Mutating a Minibinder Against a Ribosomal Protein L23/L25 Domain

The surface covered by the binder combined methionine, leucine and isoleucine side chains with acidic residues, presented on helices and neighbouring loops. It belonged to the ribosomal protein L23/L25 N-terminal domain-containing protein of Boreoeutheria, and the binder was a helical miniprotein of 88 residues. All structures and binding effects described here were computed, and none were measured.

Target sequence: MAPKAKKETPAPPKAEAKAKALKAKKAVVKEERPRRNKLDCYAIIKFPLTTESAMKKMEDNTLVSIVDVKASKHQTKQAVKKLYDIDVAKVNTLIRPDGEKKAYVQLAPDYDALDVVDKIGII

Starting binder sequence: NLLYRVTYRMRELFMPDVSEREFPVLYRLMEDFMRHASERNLSRLAAEYADRFIRLTGQSEERRYSFAVFFRLTYRLYMMIYRRLLHQ

A model of the two together, with the target as the first chain:
Amino acid sequence: MAPKAKKETPAPPKAEAKAKALKAKKAVVKEERPRRNKLDCYAIIKFPLTTESAMKKMEDNTLVSIVDVKASKHQTKQAVKKLYDIDVAKVNTLIRPDGEKKAYVQLAPDYDALDVVDKIGII
Amino acid sequence: NLLYRVTYRMRELFMPDVSEREFPVLYRLMEDFMRHASERNLSRLAAEYADRFIRLTGQSEERRYSFAVFFRLTYRLYMMIYRRLLHQ
């Protein structure tokens, strides 16, 4: 059983943002040219990560999401606040080896990350 | 059958490699877990039920803590939804 490692064929390199982002070779995806941010929160917040490590972050009141590599921490914070109607305590980001940006969004103490899971219609 | 739906969706979201054949075992354990769990014993009991799931299914020991987290989060999500329904 192979780990979920790089079995996915990387796409050709894309033009990348500045910030030490590594170009990712991903399978052909429809996002090779992101739209201008007319849809602020949807353009910035691509999708939540649901790995086992991301599940563990839920216990730390932290959402893990893939976001637009060009999005700043401030833009990500505002997008999450608007999209889920919650307060964000802080955002930490890193660039994955595949070039995508991962955001760790810690919610303010009076908000529960599990409530966000419920709000996005998972149940 | 709220618990069934919550457990199934949590499995689809976070543990999709728990197969359809294994899910009945997971759900029976979750059902039993909910009958005995409280905030006081949640962490200890989740670890015990994670061990039970591994023994019954042959899942990897490396995933023990992830299964324990699964039981705890599913408990909390179920309780959160249940309490909201009581206020409707």

In the starting model, the binder's fourth helix ran from target Glu52, past Met55 and Glu59, to Asp115 and Asp118. Its first helix and the following loop lay against target Thr50, Glu52, Met55 and Ile122. Each trial altered the working design, meaning the best one so far, and was compared with it.

The first trial made Pro24Ala in the binder's second helix, and the variant was superior by the score. Neither residue kept a steady contact with the target, so the interface offered no explanation. Proline lacks the amide hydrogen used in helical hydrogen bonding, and alanine may simply have suited the helix better. The mutation was carried forward.

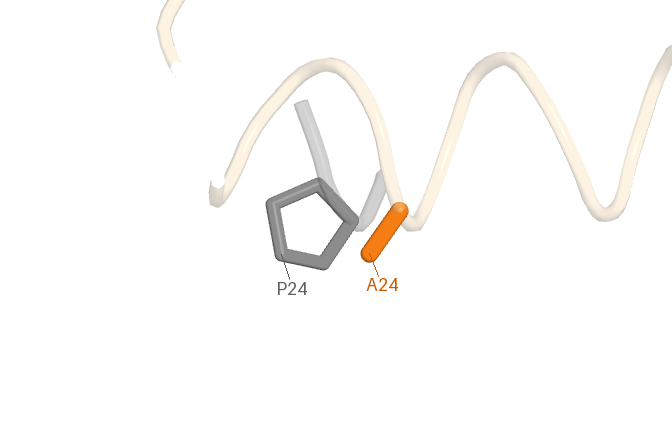
Pro24Ala, with the old side chain gray and the new one orange; target residues, blue in close-ups, are too distant to appear here. Dashes in these pictures mark polar contacts in a single prediction; the discussion ignores those that don't recur across predictions.

Phe14Gly, at the end of the first helix, was predicted to impair binding severely. The phenylalanine ring had rested on target Thr50 and Met55, and with glycine the binder could not be placed reliably. Removing the side chain probably emptied a hydrophobic part of the interface and may also have loosened the helix. Phe14 stayed.

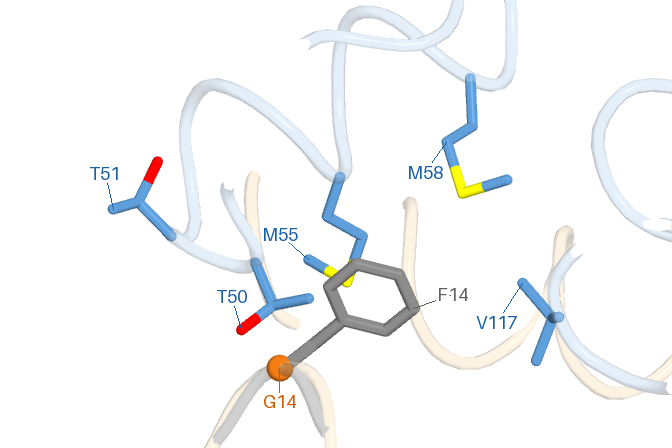
Phe14Gly laid onto the earlier pose, with target Thr50, Met55, Met58 and Val117.

The third trial paired Arg5Phe in the first helix with Leu56Glu in the third, and was predicted to improve binding. Neither position engaged the target steadily before or after. An effect on the binder's own fold was possible, but the contacts did not explain the gain, and neither mutation could be credited alone. Both entered the working design.

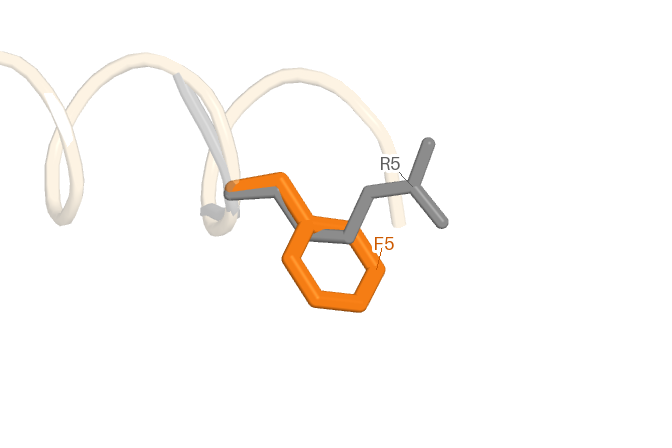
Arg5Phe, with the old binder laid onto the new pose and no target residue near enough to draw.

With Pro16Ile in the loop after the first helix and Val69Arg in the fourth helix, the design was expected to be a much weaker binder. Pro16 had made no lasting contact, whereas Val69 had nestled among target Met55, Lys56 and Glu59. The variant had no dependable binding pose. A long, charged arginine plausibly fitted the valine's site poorly, although the loop mutation could have contributed. Both were discarded.

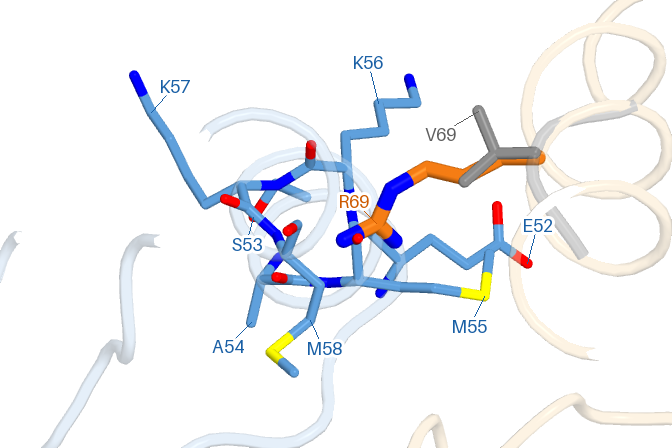
Val69Arg laid onto the earlier pose, beside the target stretch from Glu52 to Met58.

Tyr65Phe and Val69Ala, both in the fourth helix, together proved far inferior by the score. Tyr65 had leaned on target Lys56, a contact that phenylalanine did not maintain, and Ala69 only grazed the target residues Met55, Lys56 and Glu59 that valine had covered. Lost packing along this target helix was the likely cause, though the share of each mutation was unknown. Neither was kept.

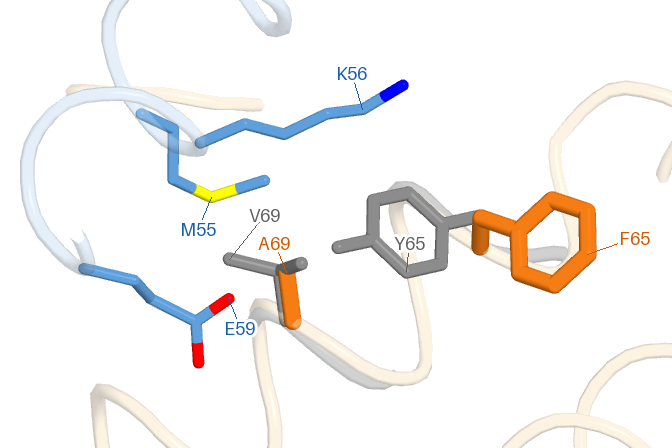
Val69Ala and Tyr65Phe, with target Met55, Lys56 and Glu59.

The sixth trial combined Arg11Gln in the first helix with Pro16Asp in the loop, leaving predicted binding about the same. Position 11 had no steady contact in either form, while Asp16 came just within reach of target Glu52. Nearby, binder Phe14 gained a backbone hydrogen bond with Glu52, binder Met15 met target Met55, and binder Asp17 no longer sat close to the like charge of Glu52. These apparently helpful adjustments brought no net benefit, and the working design was unchanged.

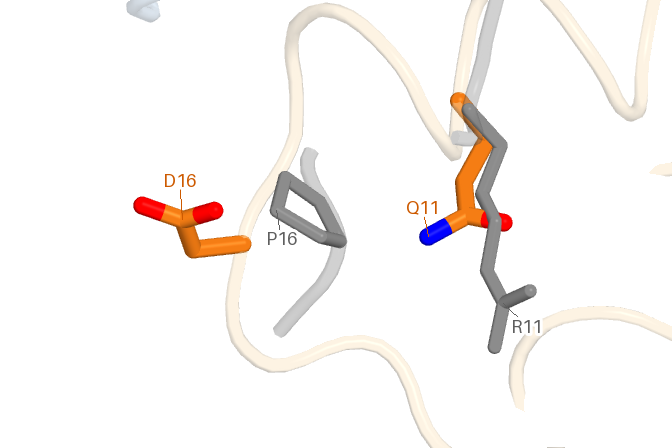
Pro16Asp and Arg11Gln, with the old binder laid onto the new pose and no target residue near enough to draw.

A variant carrying Phe70Trp and Met80Tyr in the fourth helix was predicted to bind more weakly. Tryptophan lay on target Met55 as phenylalanine had, and tyrosine preserved the contact with target Asp115 while adding a hydrogen bond to it. Binder Met15, however, lost its packing against target Glu52. The bulkier rings may have disturbed the fit by more than a hydrogen bond could repay. The pair was dropped.

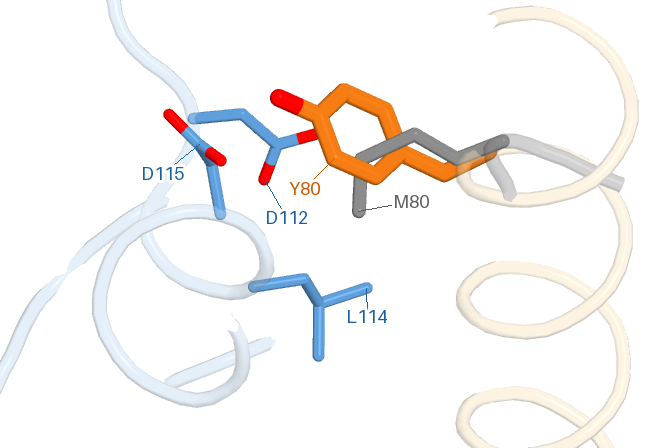
Met80Tyr, with target Asp112, Leu114 and Asp115.

Next came Arg9Leu and Leu13His in the first helix, which were predicted to impair binding. Arg9 had donated a hydrogen bond to the backbone of target Gly121, whereas leucine lay against Ile122. Leu13 had both packed against target Thr50 and bonded to it through the backbone, but histidine merely brushed target Val117. These losses seemed to outweigh the new packing, which included binder Met15 on target Met55. Neither mutation was retained.

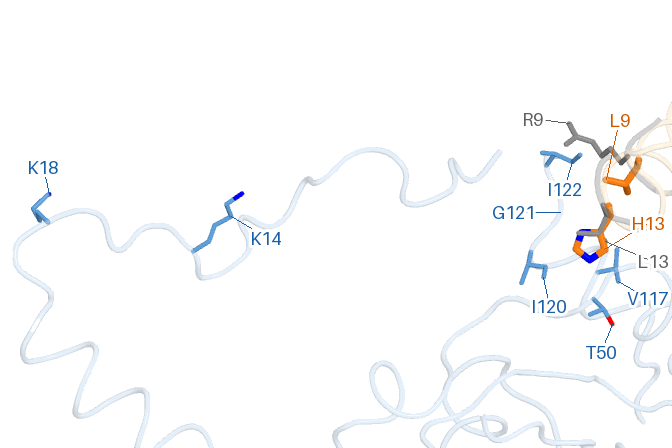
Leu13His and Arg9Leu, with target residues including Thr50, Val117, Gly121 and Ile122.

In the ninth trial, Phe70Val in the fourth helix was far inferior by the score. The aromatic ring had covered target Met55, and no trustworthy arrangement of the complex emerged without it. Valine is also hydrophobic, but it is shorter and less favorable in a helix, so it probably could not supply the same reach or support. Phe70 remained.

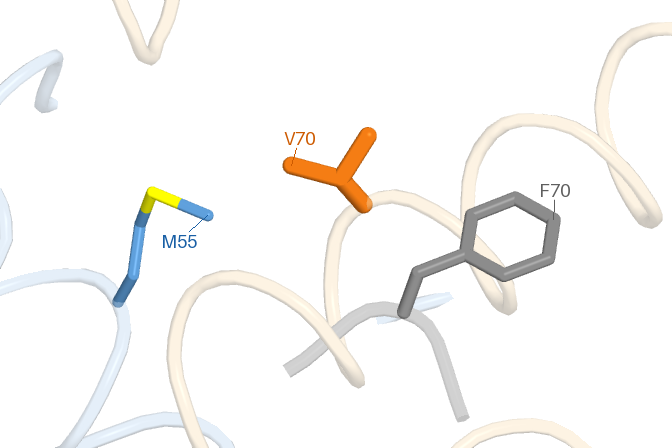
Phe70Val, with target Met55.

Ile81Arg, late in the fourth helix, was predicted to bind much more tightly. Isoleucine had scarcely reached target Asp118, whereas arginine formed a salt bridge with it and a hydrogen bond to the backbone of Ile123, the target's last residue. Binder Leu13 also gained packing on Ile123 and binder Leu77 on Asp118, although binder Leu73 lost touch with target Leu114. A long, positive side chain appeared well matched to a site offering both a carboxylate and backbone oxygen. Arg81 joined the working design.

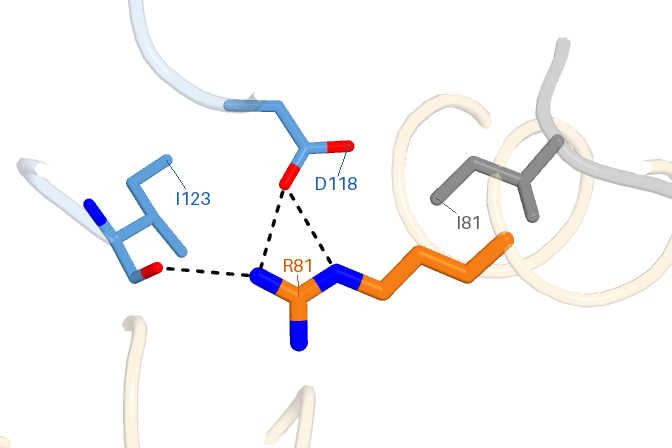
Ile81Arg, with target Asp118 and Ile123.

Met10Lys in the first helix was expected to give a much weaker binder. Both side chains made only glancing contact with target Ile123, so the contacts did not account for the loss. One possibility was that methionine helped pack the binder's helices together, in a place where a charge would be costly. Met10 was kept.

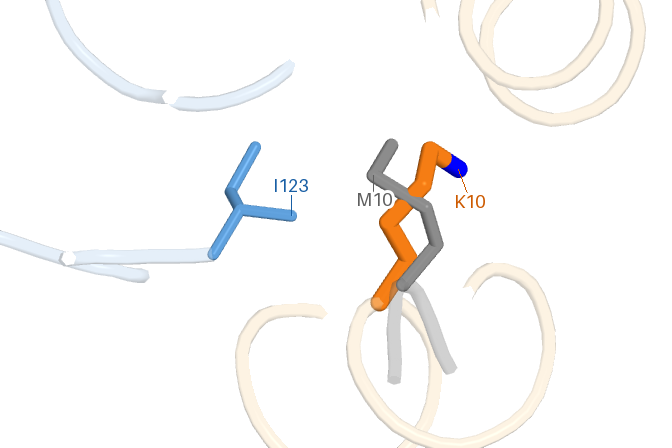
Met10Lys, with target Ile123.

The twelfth trial, Arg63Asn near the start of the fourth helix, was inferior by the score. Arginine had formed a salt bridge with target Glu52, which the shorter, neutral asparagine hardly touched. Binder Asp17 was no longer close to that glutamate, but any relief from repulsion apparently failed to make up for the lost charge pair. The mutation was rejected.

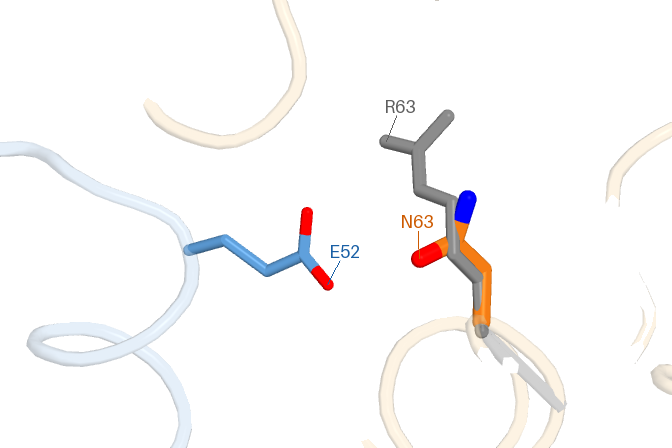
Arg63Asn beside target Glu52, with the old binder laid onto the new pose.

Leu13Tyr in the first helix and Arg76Val in the fourth were jointly predicted to impair binding. Tyrosine kept leucine's packing on target Thr50, Ile122 and Ile123 but lost the backbone hydrogen bond to Thr50. Valine still met target Leu114 but could not replace arginine's salt bridge with Asp112. Binder Arg9 also lost its bond to the Ile122 backbone, and Ile123 exchanged contact with binder Leu77 for contact with Phe14. The missing polar interactions offered a plausible explanation, and both mutations were set aside.

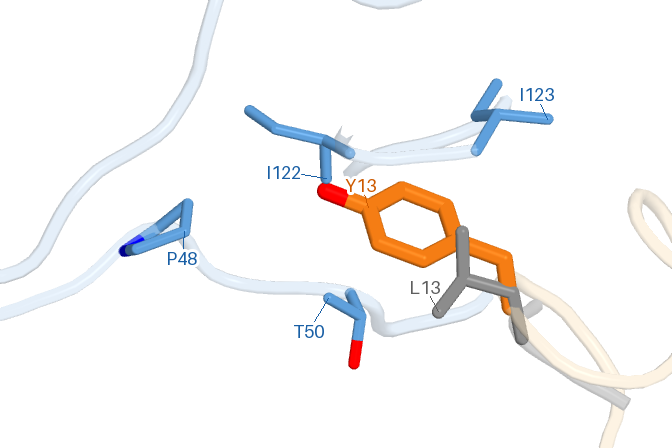
Leu13Tyr, with target Pro48, Thr50, Ile122 and Ile123.

When Leu13Tyr was combined with Arg9Glu in the same helix, the variant was predicted to bind more weakly. Tyrosine this time preserved leucine's contacts, including the backbone hydrogen bond. Glutamate lost arginine's bond to the backbone of target Ile122 and only skimmed Ile123. The binder shifted, separating its Phe14 from target Thr50 and costing Leu77 and Arg81 their interactions with Ile123. An acidic side chain was probably ill suited to the target's carboxyl end, though the tyrosine may also have mattered. Neither was adopted.

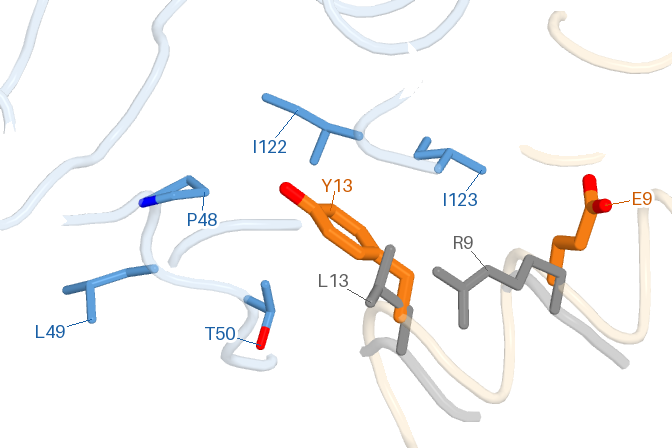
Leu13Tyr and Arg9Glu, with target Pro48, Leu49, Thr50, Ile122 and Ile123.

The fifteenth trial introduced Phe14Tyr in the first helix and Met80Arg in the fourth, and came out about level by the score. Tyrosine retained the ring's packing on target Thr50, Met55 and Met58, and its backbone bonded to that of Glu52. Arg80 gave up methionine's contacts with target Leu114 and Asp118 while forming salt bridges to Asp112 and Asp115. Because binder Arg84 lost its own bridge to Asp115, the arginines may have been competing for a partner. The working design stood.

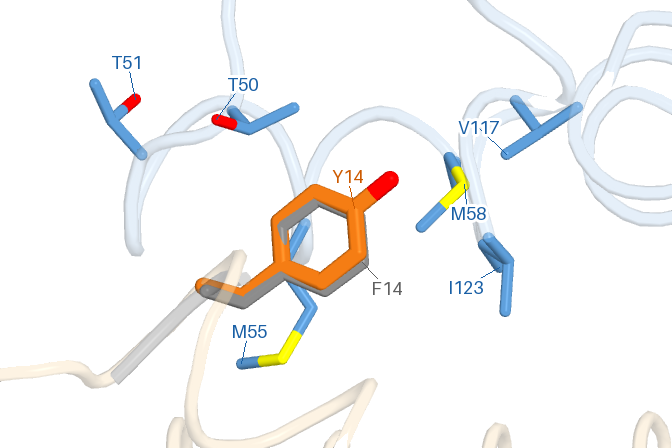
Phe14Tyr, with target residues including Thr50, Met55, Met58 and Ile123.

Leu13Trp, made alone in the first helix, was expected to yield a weaker binder. The indole covered target Thr50, Ile122 and Ile123 and extended to Pro48, but the backbone hydrogen bond to Thr50 disappeared, as did the packing of binder Leu77 on Ile123. Together with the histidine and tyrosine variants, this suggested that leucine's shape fitted the site better than an aromatic ring did. Leu13 was retained.

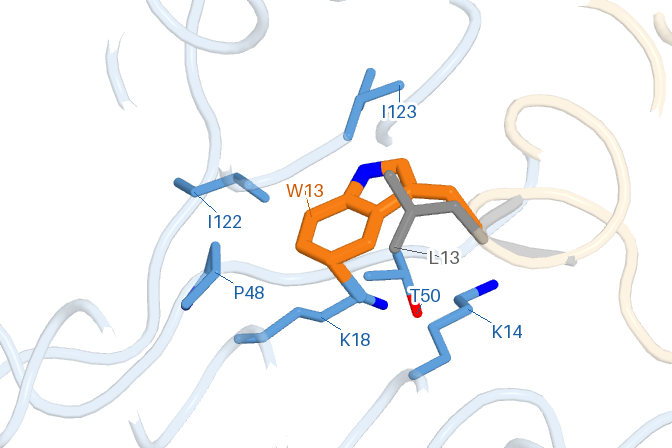
Leu13Trp near target Pro48, Thr50, Ile122 and Ile123, with the old binder laid onto the new pose.

Val69Lys and Leu77Asn, both in the fourth helix, were predicted to impair binding greatly. Val69 had sat against target Met55, Lys56 and Glu59, and Leu77 against Asp118 and Ile123. With polar residues at both positions, the binder's placement became uncertain. Loss of hydrophobic packing was a reasonable inference, but it could not be assigned to one site. Both mutations were abandoned.

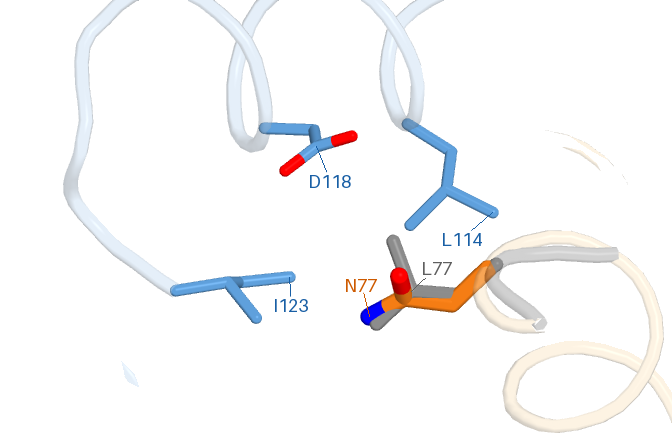
Leu77Asn laid onto the earlier pose, with target Leu114, Asp118 and Ile123.

Phe14Tyr on its own left predicted binding essentially unchanged. This first-helix ring again lay on target Thr50, Met55 and Met58, with an added backbone hydrogen bond to Glu52. Elsewhere, binder Arg76 lost its contacts with target Asp112 and Leu114, and binder Arg84 approached the like charge of target Lys119. The extra hydroxyl seemed tolerated without offering an advantage, so phenylalanine stayed.

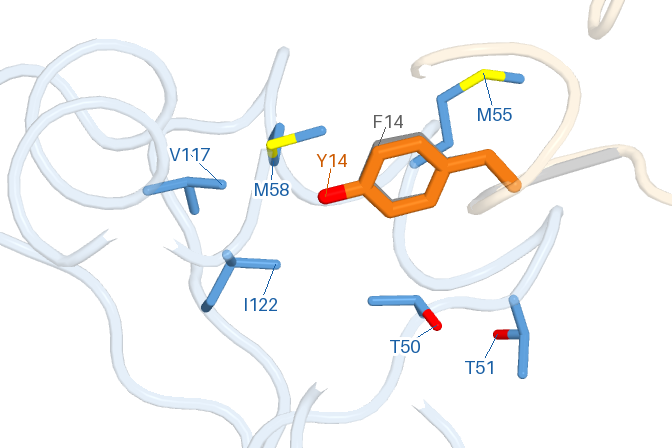
Phe14Tyr near target Thr50, Met55, Met58 and Ile122, with the old binder laid onto the new pose.

The best design overall was therefore the one from the tenth trial, carrying Arg5Phe, Pro24Ala, Leu56Glu and Ile81Arg. It was far superior to the starting design by the score, and its interface was predicted with confidence.

Final binder sequence: NLLYFVTYRMRELFMPDVSEREFAVLYRLMEDFMRHASERNLSRLAAEYADRFIRETGQSEERRYSFAVFFRLTYRLYMMRYRRLLHQ

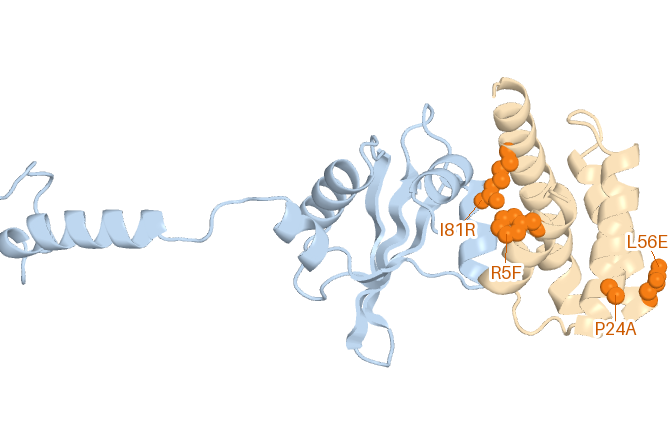
The whole final complex, with the target pale blue, the binder pale orange and the side chains that differ from the start shown as orange spheres.

The predictions favored a binder with a closely fitted hydrophobic center. Around target Met55, this meant aromatic rings at binder positions 14 and 70, with either phenylalanine or tyrosine serving at 14, supported by Val69 and Leu73. Leucine was preferred at binder position 13, against target Thr50, Ile122 and Ile123, with binder Leu77 also covering Ile123. Around this center, the favored design met the target's acidic residues with arginines: binder Arg63 with Glu52, Arg72 with Glu59, Arg76 with Asp112, and Arg84 with Asp115 and Asp118. The clearest single gain came from binder Arg81, which paired with target Asp118 and, like binder Arg9, bonded to the backbone at the target's end.

The predictions disfavored shrinking binder Phe14 or Phe70, putting lysine at position 10, placing aromatic rings at 13, or removing the charge at 63. Every variant that replaced Val69 with a smaller or charged residue also fared very poorly, although each carried a second mutation. Extra polar contacts were not sufficient in themselves, as the variants at position 80 showed. Positive charge was predicted to help most where it reached an acidic partner from a position that had contributed little, leaving the hydrophobic center in place.